# Designing a minibinder against TnpV

The target was the transposon-encoded protein TnpV from Eubacterium.

Target sequence: MEKEKKTILEEIAPELQYVQNGDYRIPNIIDSSSKKVKKLNHWGHQYAEYFRGILKGGPYDFALMEGVLNQRCYEVGERAEEMYQSIYRRMCQEEKIEEIKKTDYRRAVALLEKIQSEATEVVLQEVVYDNDLDWLPEA

Starting binder sequence: MRAFEEAETEEEKLAAIREGADVLWRIIRSGDEEALRQAIERIERVAKGQSPPVRRALNLLVKLAERKLARLSQ

Predicted complex (target, then binder):
């Protein structure tokens, strides 16, 4: 299960993610005031990788040195989770999932997978892949 | 952006964008307003017709440059 179902694995085996996060997937934050480093949810990690994947080097290092990157990733991650849960609940109500579960369980599972996929895509596009830079100090 | 023009895959284009981000950062640190305007114009031209992930990445570069340009123009 852990080998190829990474989304489910990430939810089922959080201790594997803690070991991965203990290896600082958010790169090498050498910050003597690390008491304020916040643990990122998976959306926050995705934003961190998005930002790093495009602006690796100068801008990324600058955000790390200014001590603002972790907080930004955390805020994006929390906003993304809130939007995801809102979309997921609304779509489940619209599809009447609780009723379908009673009459056609396989169809309910397929609809839930579709809902999760569609909600994820909306959140990635609307919240995680965010080009706003107002949070970044001026260099 | 020469490496971007030679790139054929989306991953190659994104790698070229990362190299372009380093060049852009140097221009931003230099404060060369004309170089920034030219970089923005070129990036926006290249972004036309690109796939959504590539366009988004290029638009992030534009936003970074526009931020500096706005400060220099004030």
């Amino acid at each position: 299960m852990e080998k190829e179902k990474k989304t489910i694995l990430e939810e089922i085996a959080p201790e594997l993610q803690y070991v991965q996060n203990g290896d600082y997937r958010i790169p090498n934050i050498i910050d003597s005031s690390s008491k304020k480093v916040k643990k990122l949810n998976h959306w926050g990690h995705q934003y961190a990788e998005y930002f790093r994947g495009i602006l690796k080097g100068g801008p990324y290092d600058f955000a790390l040195m200014e001590g603002v990157l972790n907080q930004r990733c955390y805020e994006v991650g929390e906003r993304a989770e809130e939007m995801y849960q809102s979309i997921y609940r609304r779509m489940c109500q619209e599809e009447k999932i609780e009723e379908i579960k009673k009459t056609d369980y396989r169809r309910a599972v397929a609809l839930l997978e579709k809902i999760q996929s569609e909600a994820t895509e909306v959140v990635l596009q609307e919240v995680v892949y965010d080009n706003d830079l107002d949070w970044l100090p001026e260099a | 952006m020469r490496a971007f023009e030679e790139a054929e895959t989306e991953e190659e284009k994104l790698a070229a964008i990362r190299e372009g981000a380093d060049v852009l950062w140097r221009i931003i640190r230099s404060g060369d307003e004309e170089a920034l305007r030219q970089a923005i114009e070129r990036i926006e031209r290249v972004a036309k017709g690109q796939s959504p992930p590539v366009r988004r990445a290029l638009n992030l570069l534009v936003k970074l440059a526009e931020r500096k340009l706005a400060r220099l123009s004030q």

All structures and binding effects described here were predicted by computer, and none was measured.

## Round 1: R18G + D22G + K63R

On binder helix 2, Arg18 hydrogen-bonded to the backbone of target Gly53 and lay against Gly53 and Ile54, while Asp22 grazed the target's Lys56–Gly58 loop. On helix 4, Lys63 rested on target Leu133.

Given these swaps, the binder was predicted to bind far worse, so the starting design remained the baseline. No reliable bound arrangement emerged. Two flexible glycines may have destabilized helix 2, though their effect could not be separated from that of K63R.

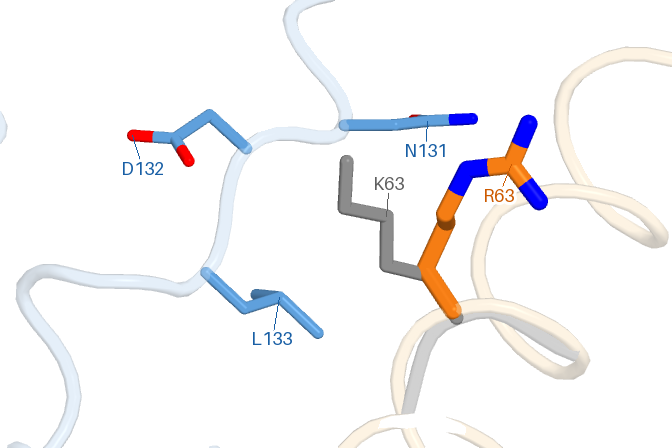
K63R is shown near target Asn131, Asp132 and Leu133, with the old side chain gray, the new one orange and target residues blue. Only one of the repeated predictions is pictured each time, with dashes for its possible hydrogen bonds; the text goes by what most predictions agree on, which may be fewer bonds.

## Round 2: R56L

Arg56, on binder helix 4, lay against target Tyr50 and Tyr129 and hydrogen-bonded to Gln125. Its backbone also bonded to target Asn131.

The model suggested that R56L left affinity far below the baseline's, and it could not place the variant with confidence. Leucine is shorter than arginine and has no polar tip, so it presumably could not both cover the tyrosines and reach Gln125.

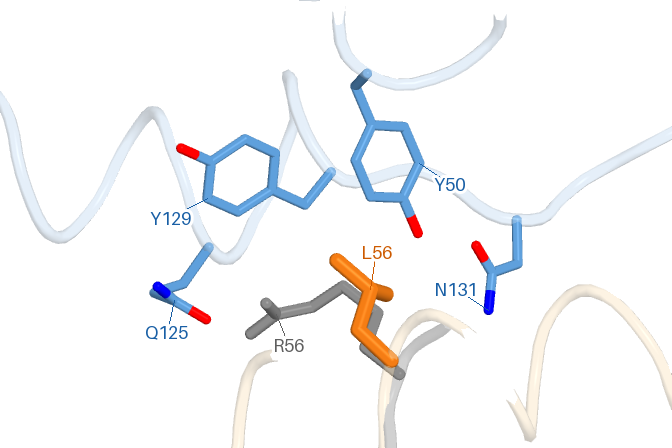
R56L is overlaid on the baseline pose beside target Tyr50, Gln125, Tyr129 and Asn131.

## Round 3: R18L + L60F + L61F

Binder Leu60, on helix 4, sat among target Ile54, Leu55, Asn131 and Leu133. Its neighbor Leu61 brushed target Ile54 and Leu55, and binder Arg18 bonded to the target's Gly53 backbone.

This variant was expected to bind far less strongly than the baseline, and its position on the target was unresolved. Two adjacent rings may have crowded the hydrophobic patch, and a leucine side chain at position 18 could not donate a hydrogen bond.

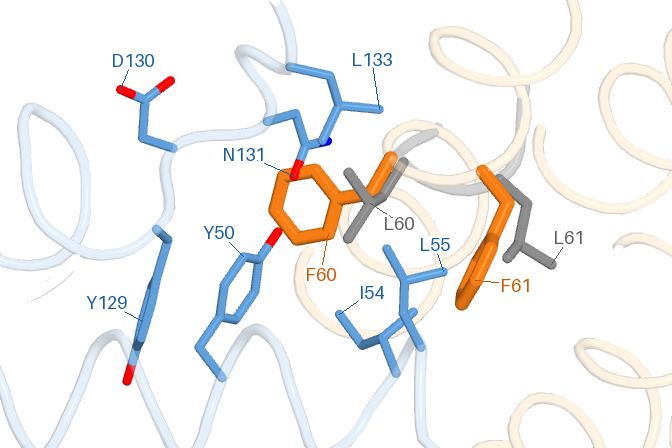
L60F + L61F is overlaid on the baseline pose near target Ile54, Leu55, Asn131 and Leu133.

## Round 4: A21W + R56Y + R67L

Ala21, on binder helix 2, made slight contact with target Ile54 and Leu55. On helix 4, Arg56 engaged target Tyr50, Tyr129 and Gln125, while Arg67 hydrogen-bonded to the target backbone at Leu133, Leu136 and Pro137.

With these swaps, predicted binding was far worse than the baseline's, and no convincing complex formed. Each was a plausible cause: tryptophan added considerable bulk, and neither tyrosine nor leucine can donate several hydrogen bonds as arginine does.

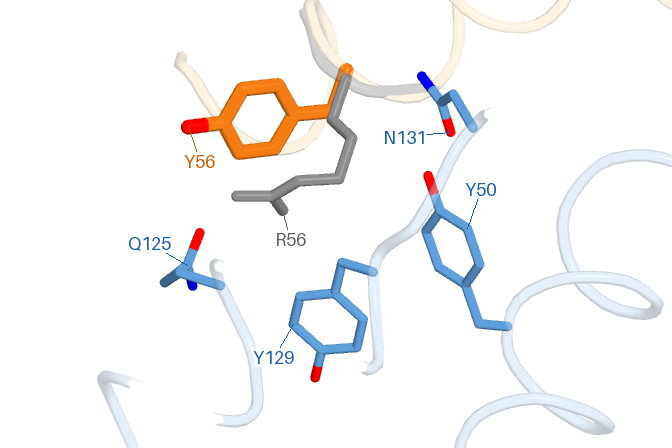
R56Y is superimposed on the baseline pose among target Tyr50, Gln125, Tyr129 and Asn131.

## Round 5: R18Y + L64D + R67Y

Binder Leu64, on helix 4, made hydrophobic contact with target Pro59 and Leu133. Binder Arg18 and Arg67 each hydrogen-bonded to the target backbone.

The model put this variant's affinity far below the baseline's and gave no dependable contacts. Burying a charged aspartate against nonpolar residues was probably costly, although the tyrosines may also have contributed.

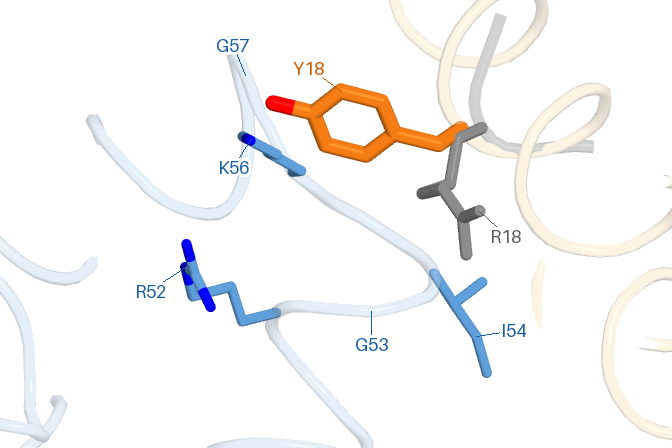
R18Y is overlaid on the baseline pose alongside target Arg52 through Gly57.

## Round 6: L64R + R67H + R71D

All three swaps lay toward the end of binder helix 4. Leu64 touched target Pro59 and Leu133, Arg67 held the target loop around Leu136, and Arg71 formed a salt bridge with target Glu138.

The variant was predicted to bind much less strongly than the baseline, with no trustworthy placement. The likely problems were a charge on a hydrophobic patch, a histidine too short to replace arginine's bonds, and an aspartate repelling target Glu138.

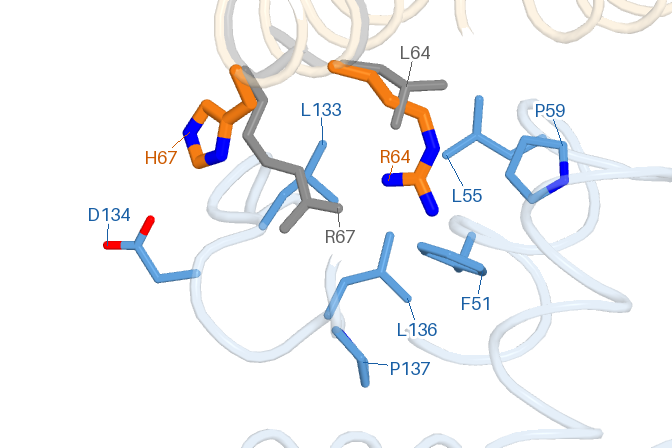
L64R + R67H is laid onto the baseline pose near target Pro59, Leu133, Leu136 and Pro137.

## Round 7: A57V

Ala57, a small residue on binder helix 4, sat against target Ile54.

Given A57V alone, the binder was expected to bind far worse than the baseline, and the model found no clear way to seat it. The site may have had no room for two more methyl groups. Valine's branching next to the backbone also suits a helix less well than alanine does.

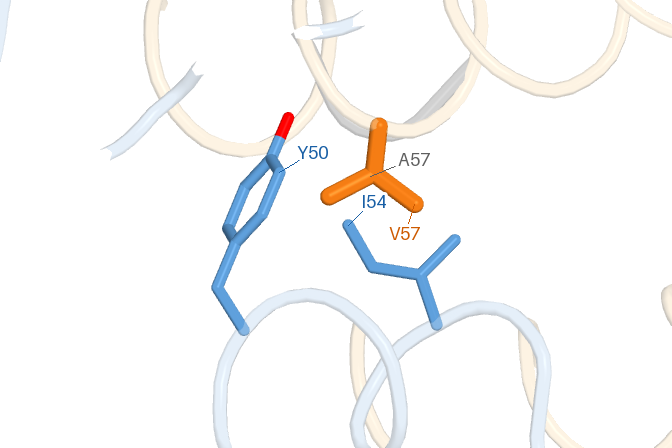
A57V is overlaid on the baseline pose next to target Tyr50 and Ile54.

## Round 8: I17A + L60A + L64I

Ile17, on binder helix 2, only skimmed target Ile54. Binder Leu60 and Leu64 together covered target Ile54, Leu55, Pro59, Asn131 and Leu133.

The model suggested that these swaps left affinity far lower than before, and the bound geometry was uncertain. The alanines probably removed useful hydrophobic surface, while isoleucine changed the shape of what remained.

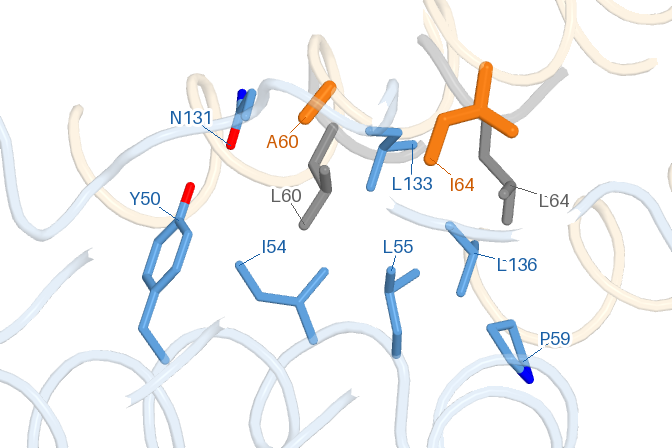
L60A + L64I is superimposed on the baseline pose near target Ile54, Leu55, Pro59 and Leu133.

## Round 9: D22V

Binder Asp22 made only glancing contact with target Lys56, Gly57 and Gly58.

The D22V variant was predicted to bind more strongly and became the baseline. Val22 settled against target Gly57, while binder Arg18 stopped packing against target Gly53 and Ile54 but kept its hydrogen bond. Glycine leaves the backbone exposed, and a compact nonpolar side chain could probably cover it without the cost of stripping water from a carboxylate.

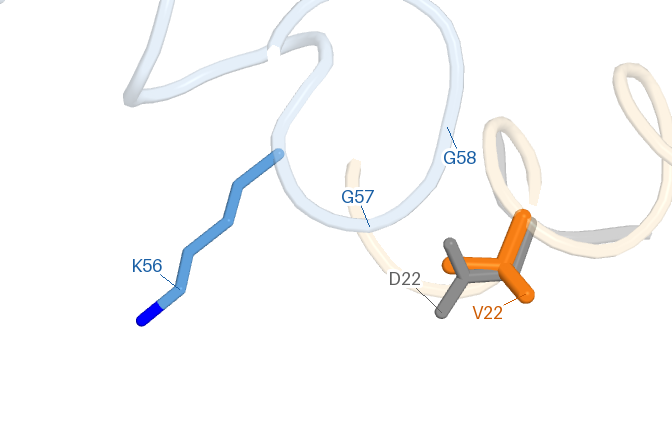
D22V is shown beside target Lys56, Gly57 and Gly58.

## Round 10: R18N + L60M + K63R

In the new baseline, binder Arg18 bonded to the target's Gly53 backbone, and binder Lys63 leaned on target Asn131. Binder Leu60 still touched target Ile54, Leu55, Asn131 and Leu133.

With these swaps, the binder was predicted to bind far worse. No reliable contacts were available to explain why. K63R had also been part of the loss in round 1, which cast suspicion on it without isolating it.

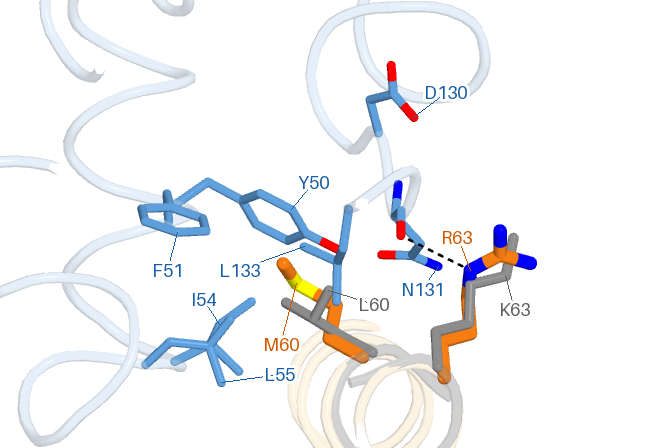
L60M + K63R is shown near target Tyr50, Ile54, Leu55, Asn131 and Leu133.

## Round 11: R29F + L60Y + K63E

Arg29, on binder helix 2, just reached target Ala139. Binder Leu60 occupied the patch around target Ile54 and Leu55, and binder Lys63 lay against target Asn131.

Modelled affinity fell far below the baseline's, and no well-defined complex appeared. Tyrosine may have been too rigid and polar for position 60, and reversing the charge at position 63 may have repelled the target's acidic tail.

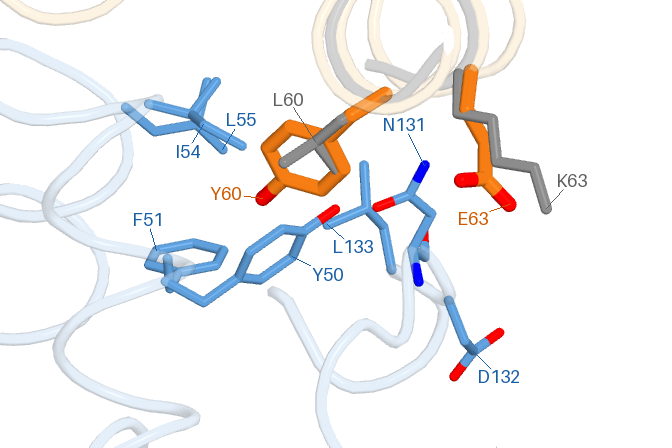
L60Y + K63E is overlaid on the baseline pose near target Ile54, Leu55, Asn131, Asp132 and Leu133.

## Round 12: W25R + L61I + K63H

Trp25, on binder helix 2, spread across target Gly58, Pro59, Phe62 and Ala139. Binder Leu61 grazed target Ile54 and Leu55, and binder Lys63 touched target Asn131.

This variant was expected to bind far less strongly than the baseline and could not be positioned reliably. Losing tryptophan's broad ring from a largely nonpolar surface seemed the likeliest cause, although W25R was not tested alone.

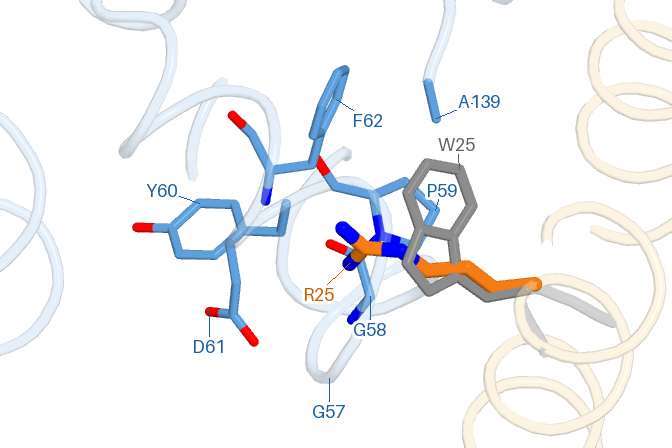
W25R is laid onto the baseline pose beside target Gly58, Pro59, Phe62 and Ala139.

## Round 13: R56P + L60Y + R67K

Along binder helix 4, Arg56 met target Tyr50, Tyr129 and Gln125, Leu60 covered target Ile54 and Leu55, and Arg67 bonded to the backbone around target Leu136.

Given these swaps, the binder was predicted to bind much worse than the baseline, with no credible bound arrangement. Proline removed arginine's reach and may have distorted the helix. Tyrosine could have crowded its site, and lysine is less suited than arginine to bridging several backbone carbonyls.

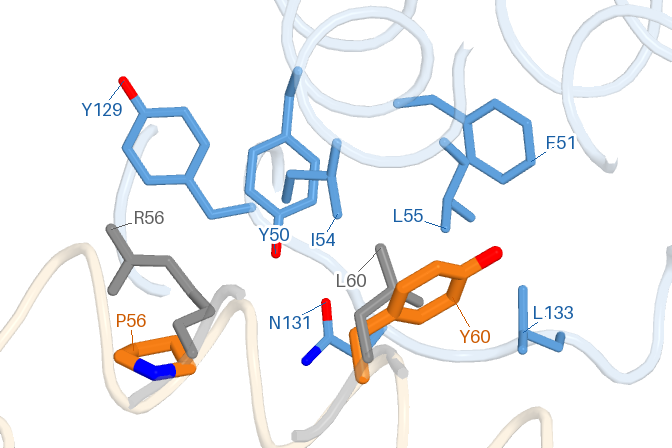
R56P + L60Y is overlaid on the baseline pose near target Tyr50, Ile54, Leu55, Tyr129 and Asn131.

## Round 14: A21S + N59D + L60M

Binder Ala21 lightly touched target Ile54 and Leu55. On helix 4, Asn59 hydrogen-bonded to target Asn131, and Leu60 contacted target Ile54, Leu55, Asn131 and Leu133.

The model suggested that these swaps left affinity higher than before, and all three joined Val22 in the baseline. Ser21 hydrogen-bonded to the target's Ile54 backbone and rested on Leu55, while Asp59 kept the bond to target Asn131. Met60 gave up target Leu133 but retained the other contacts and reached Tyr50 and Phe51.

The gain may have come from serine's small hydroxyl, methionine's flexible reach, or both. L60M had also been in the losing set of round 10, so the accompanying swaps evidently mattered.

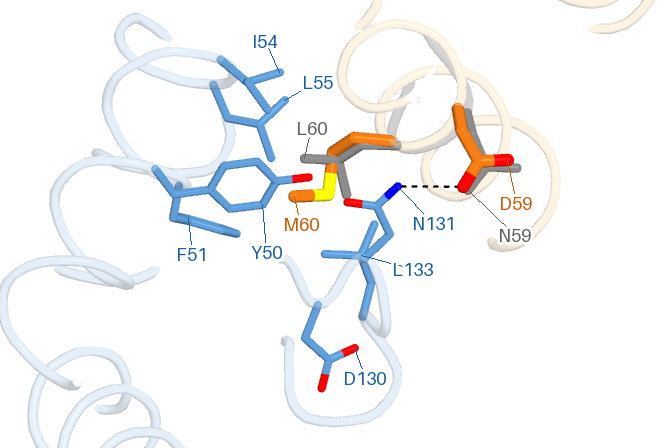
N59D + L60M is shown among target Tyr50, Phe51, Ile54, Leu55 and Asn131.

## Round 15: R18N + R42Y + V62K

Binder Arg18 now lay against target Ile54 and Lys56 while bonding to the Gly53 backbone. Binder Arg42, on helix 3, and Val62, on helix 4, had no consistent target contact.

The variant was predicted to bind more strongly, and all three swaps entered the baseline. Asn18 still touched target Ile54 and Lys56 and bonded to their backbones in place of Gly53's. Tyr42 and Lys62 made no lasting target contact, and binder Arg67 lost its packing against target Leu133.

The shorter amide may have matched the loop better, though indirect effects of the other two swaps remained possible. With R18N and L60M both accommodated, K63R became the leading suspect for round 10, albeit on a different baseline.

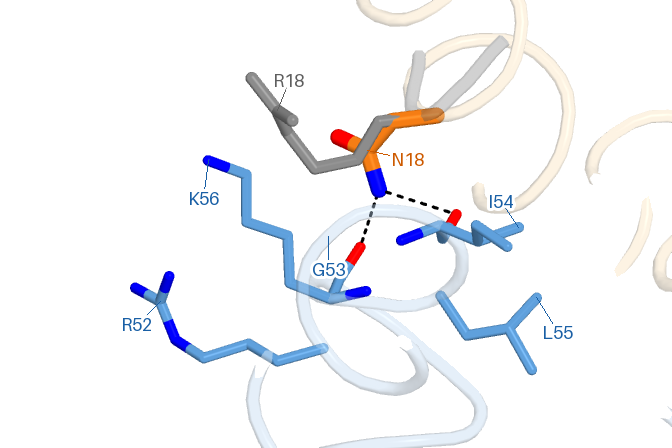
R18N is shown alongside target Arg52 through Lys56.

## Round 16: A57M + M60F + K63N

Binder Ala57 touched target Ile54, binder Met60 lay among target Tyr50, Ile54, Leu55 and Asn131, and binder Lys63 also rested on that asparagine.

With these swaps, predicted binding was far worse, and the baseline was kept. The model could not settle on a complex. Crowding near target Ile54 would fit the earlier losses involving Val57 and Phe60 in the binder, although removing Lys63 may also have mattered.

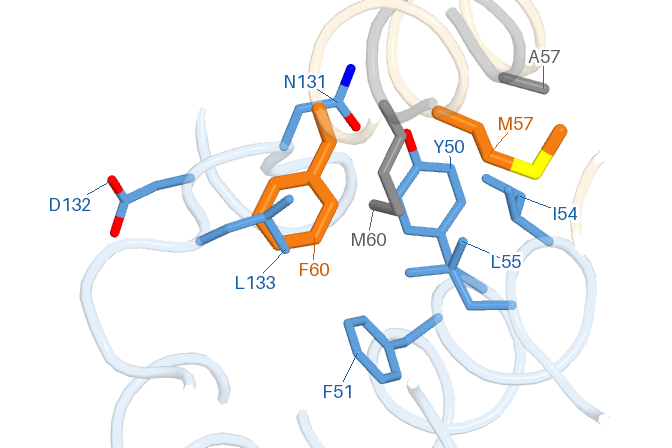
A57M + M60F is overlaid on the baseline pose near target Tyr50, Phe51, Ile54, Leu55 and Asn131.

## The final design

The best design came from round 15 and carried R18N + A21S + D22V + R42Y + N59D + L60M + V62K. It was predicted to bind far better than the starting design, and its interface was modelled with confidence.

Final binder sequence: MRAFEEAETEEEKLAAINEGSVVLWRIIRSGDEEALRQAIEYIERVAKGQSPPVRRALDMLKKLAERKLARLSQ

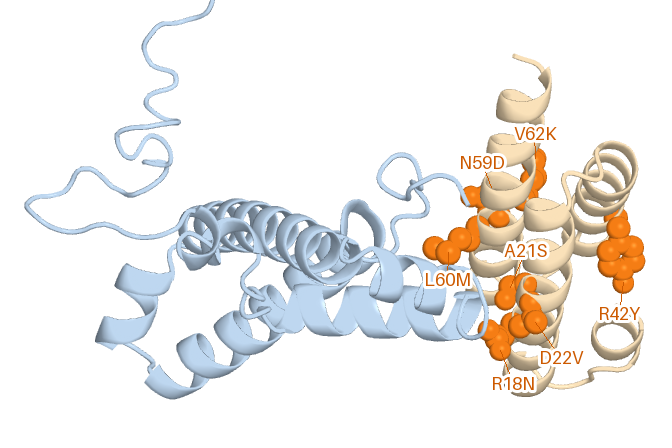
The whole final complex is shown with the target pale blue, the binder pale orange and the side chains that differ from the start as orange spheres.

## What TnpV wants from a binder

On binder helix 2, the predictions favored compact side chains along the target's Ile54–Gly57 stretch. Asn18 and Ser21 supplied hydrogen bonds to its backbone, and nonpolar Val22, the only gain traced to a single swap, covered its glycine. Binder Trp25 provided a broad aromatic face for target Pro59 and Phe62.

On helix 4, they favored a hydrophobic center of small Ala57, flexible Met60 and aliphatic Leu64, spanning target Ile54, Leu55, Pro59 and Leu133. Polar binder residues flanked it: Arg56 at target Tyr50, Tyr129 and Gln125, Asp59 and Lys63 at target Asn131, Arg67 at the backbone around target Leu136, and Arg71 opposite target Glu138.

The clearest swaps to avoid were R56L and A57V, each enough alone for a large predicted loss. The predictions also disfavored aromatic residues or alanine at position 60, a charge at position 64, and the replacements tried for Trp25, Lys63, Arg67 and Arg71. Those warnings were less certain, because each came from several swaps made together.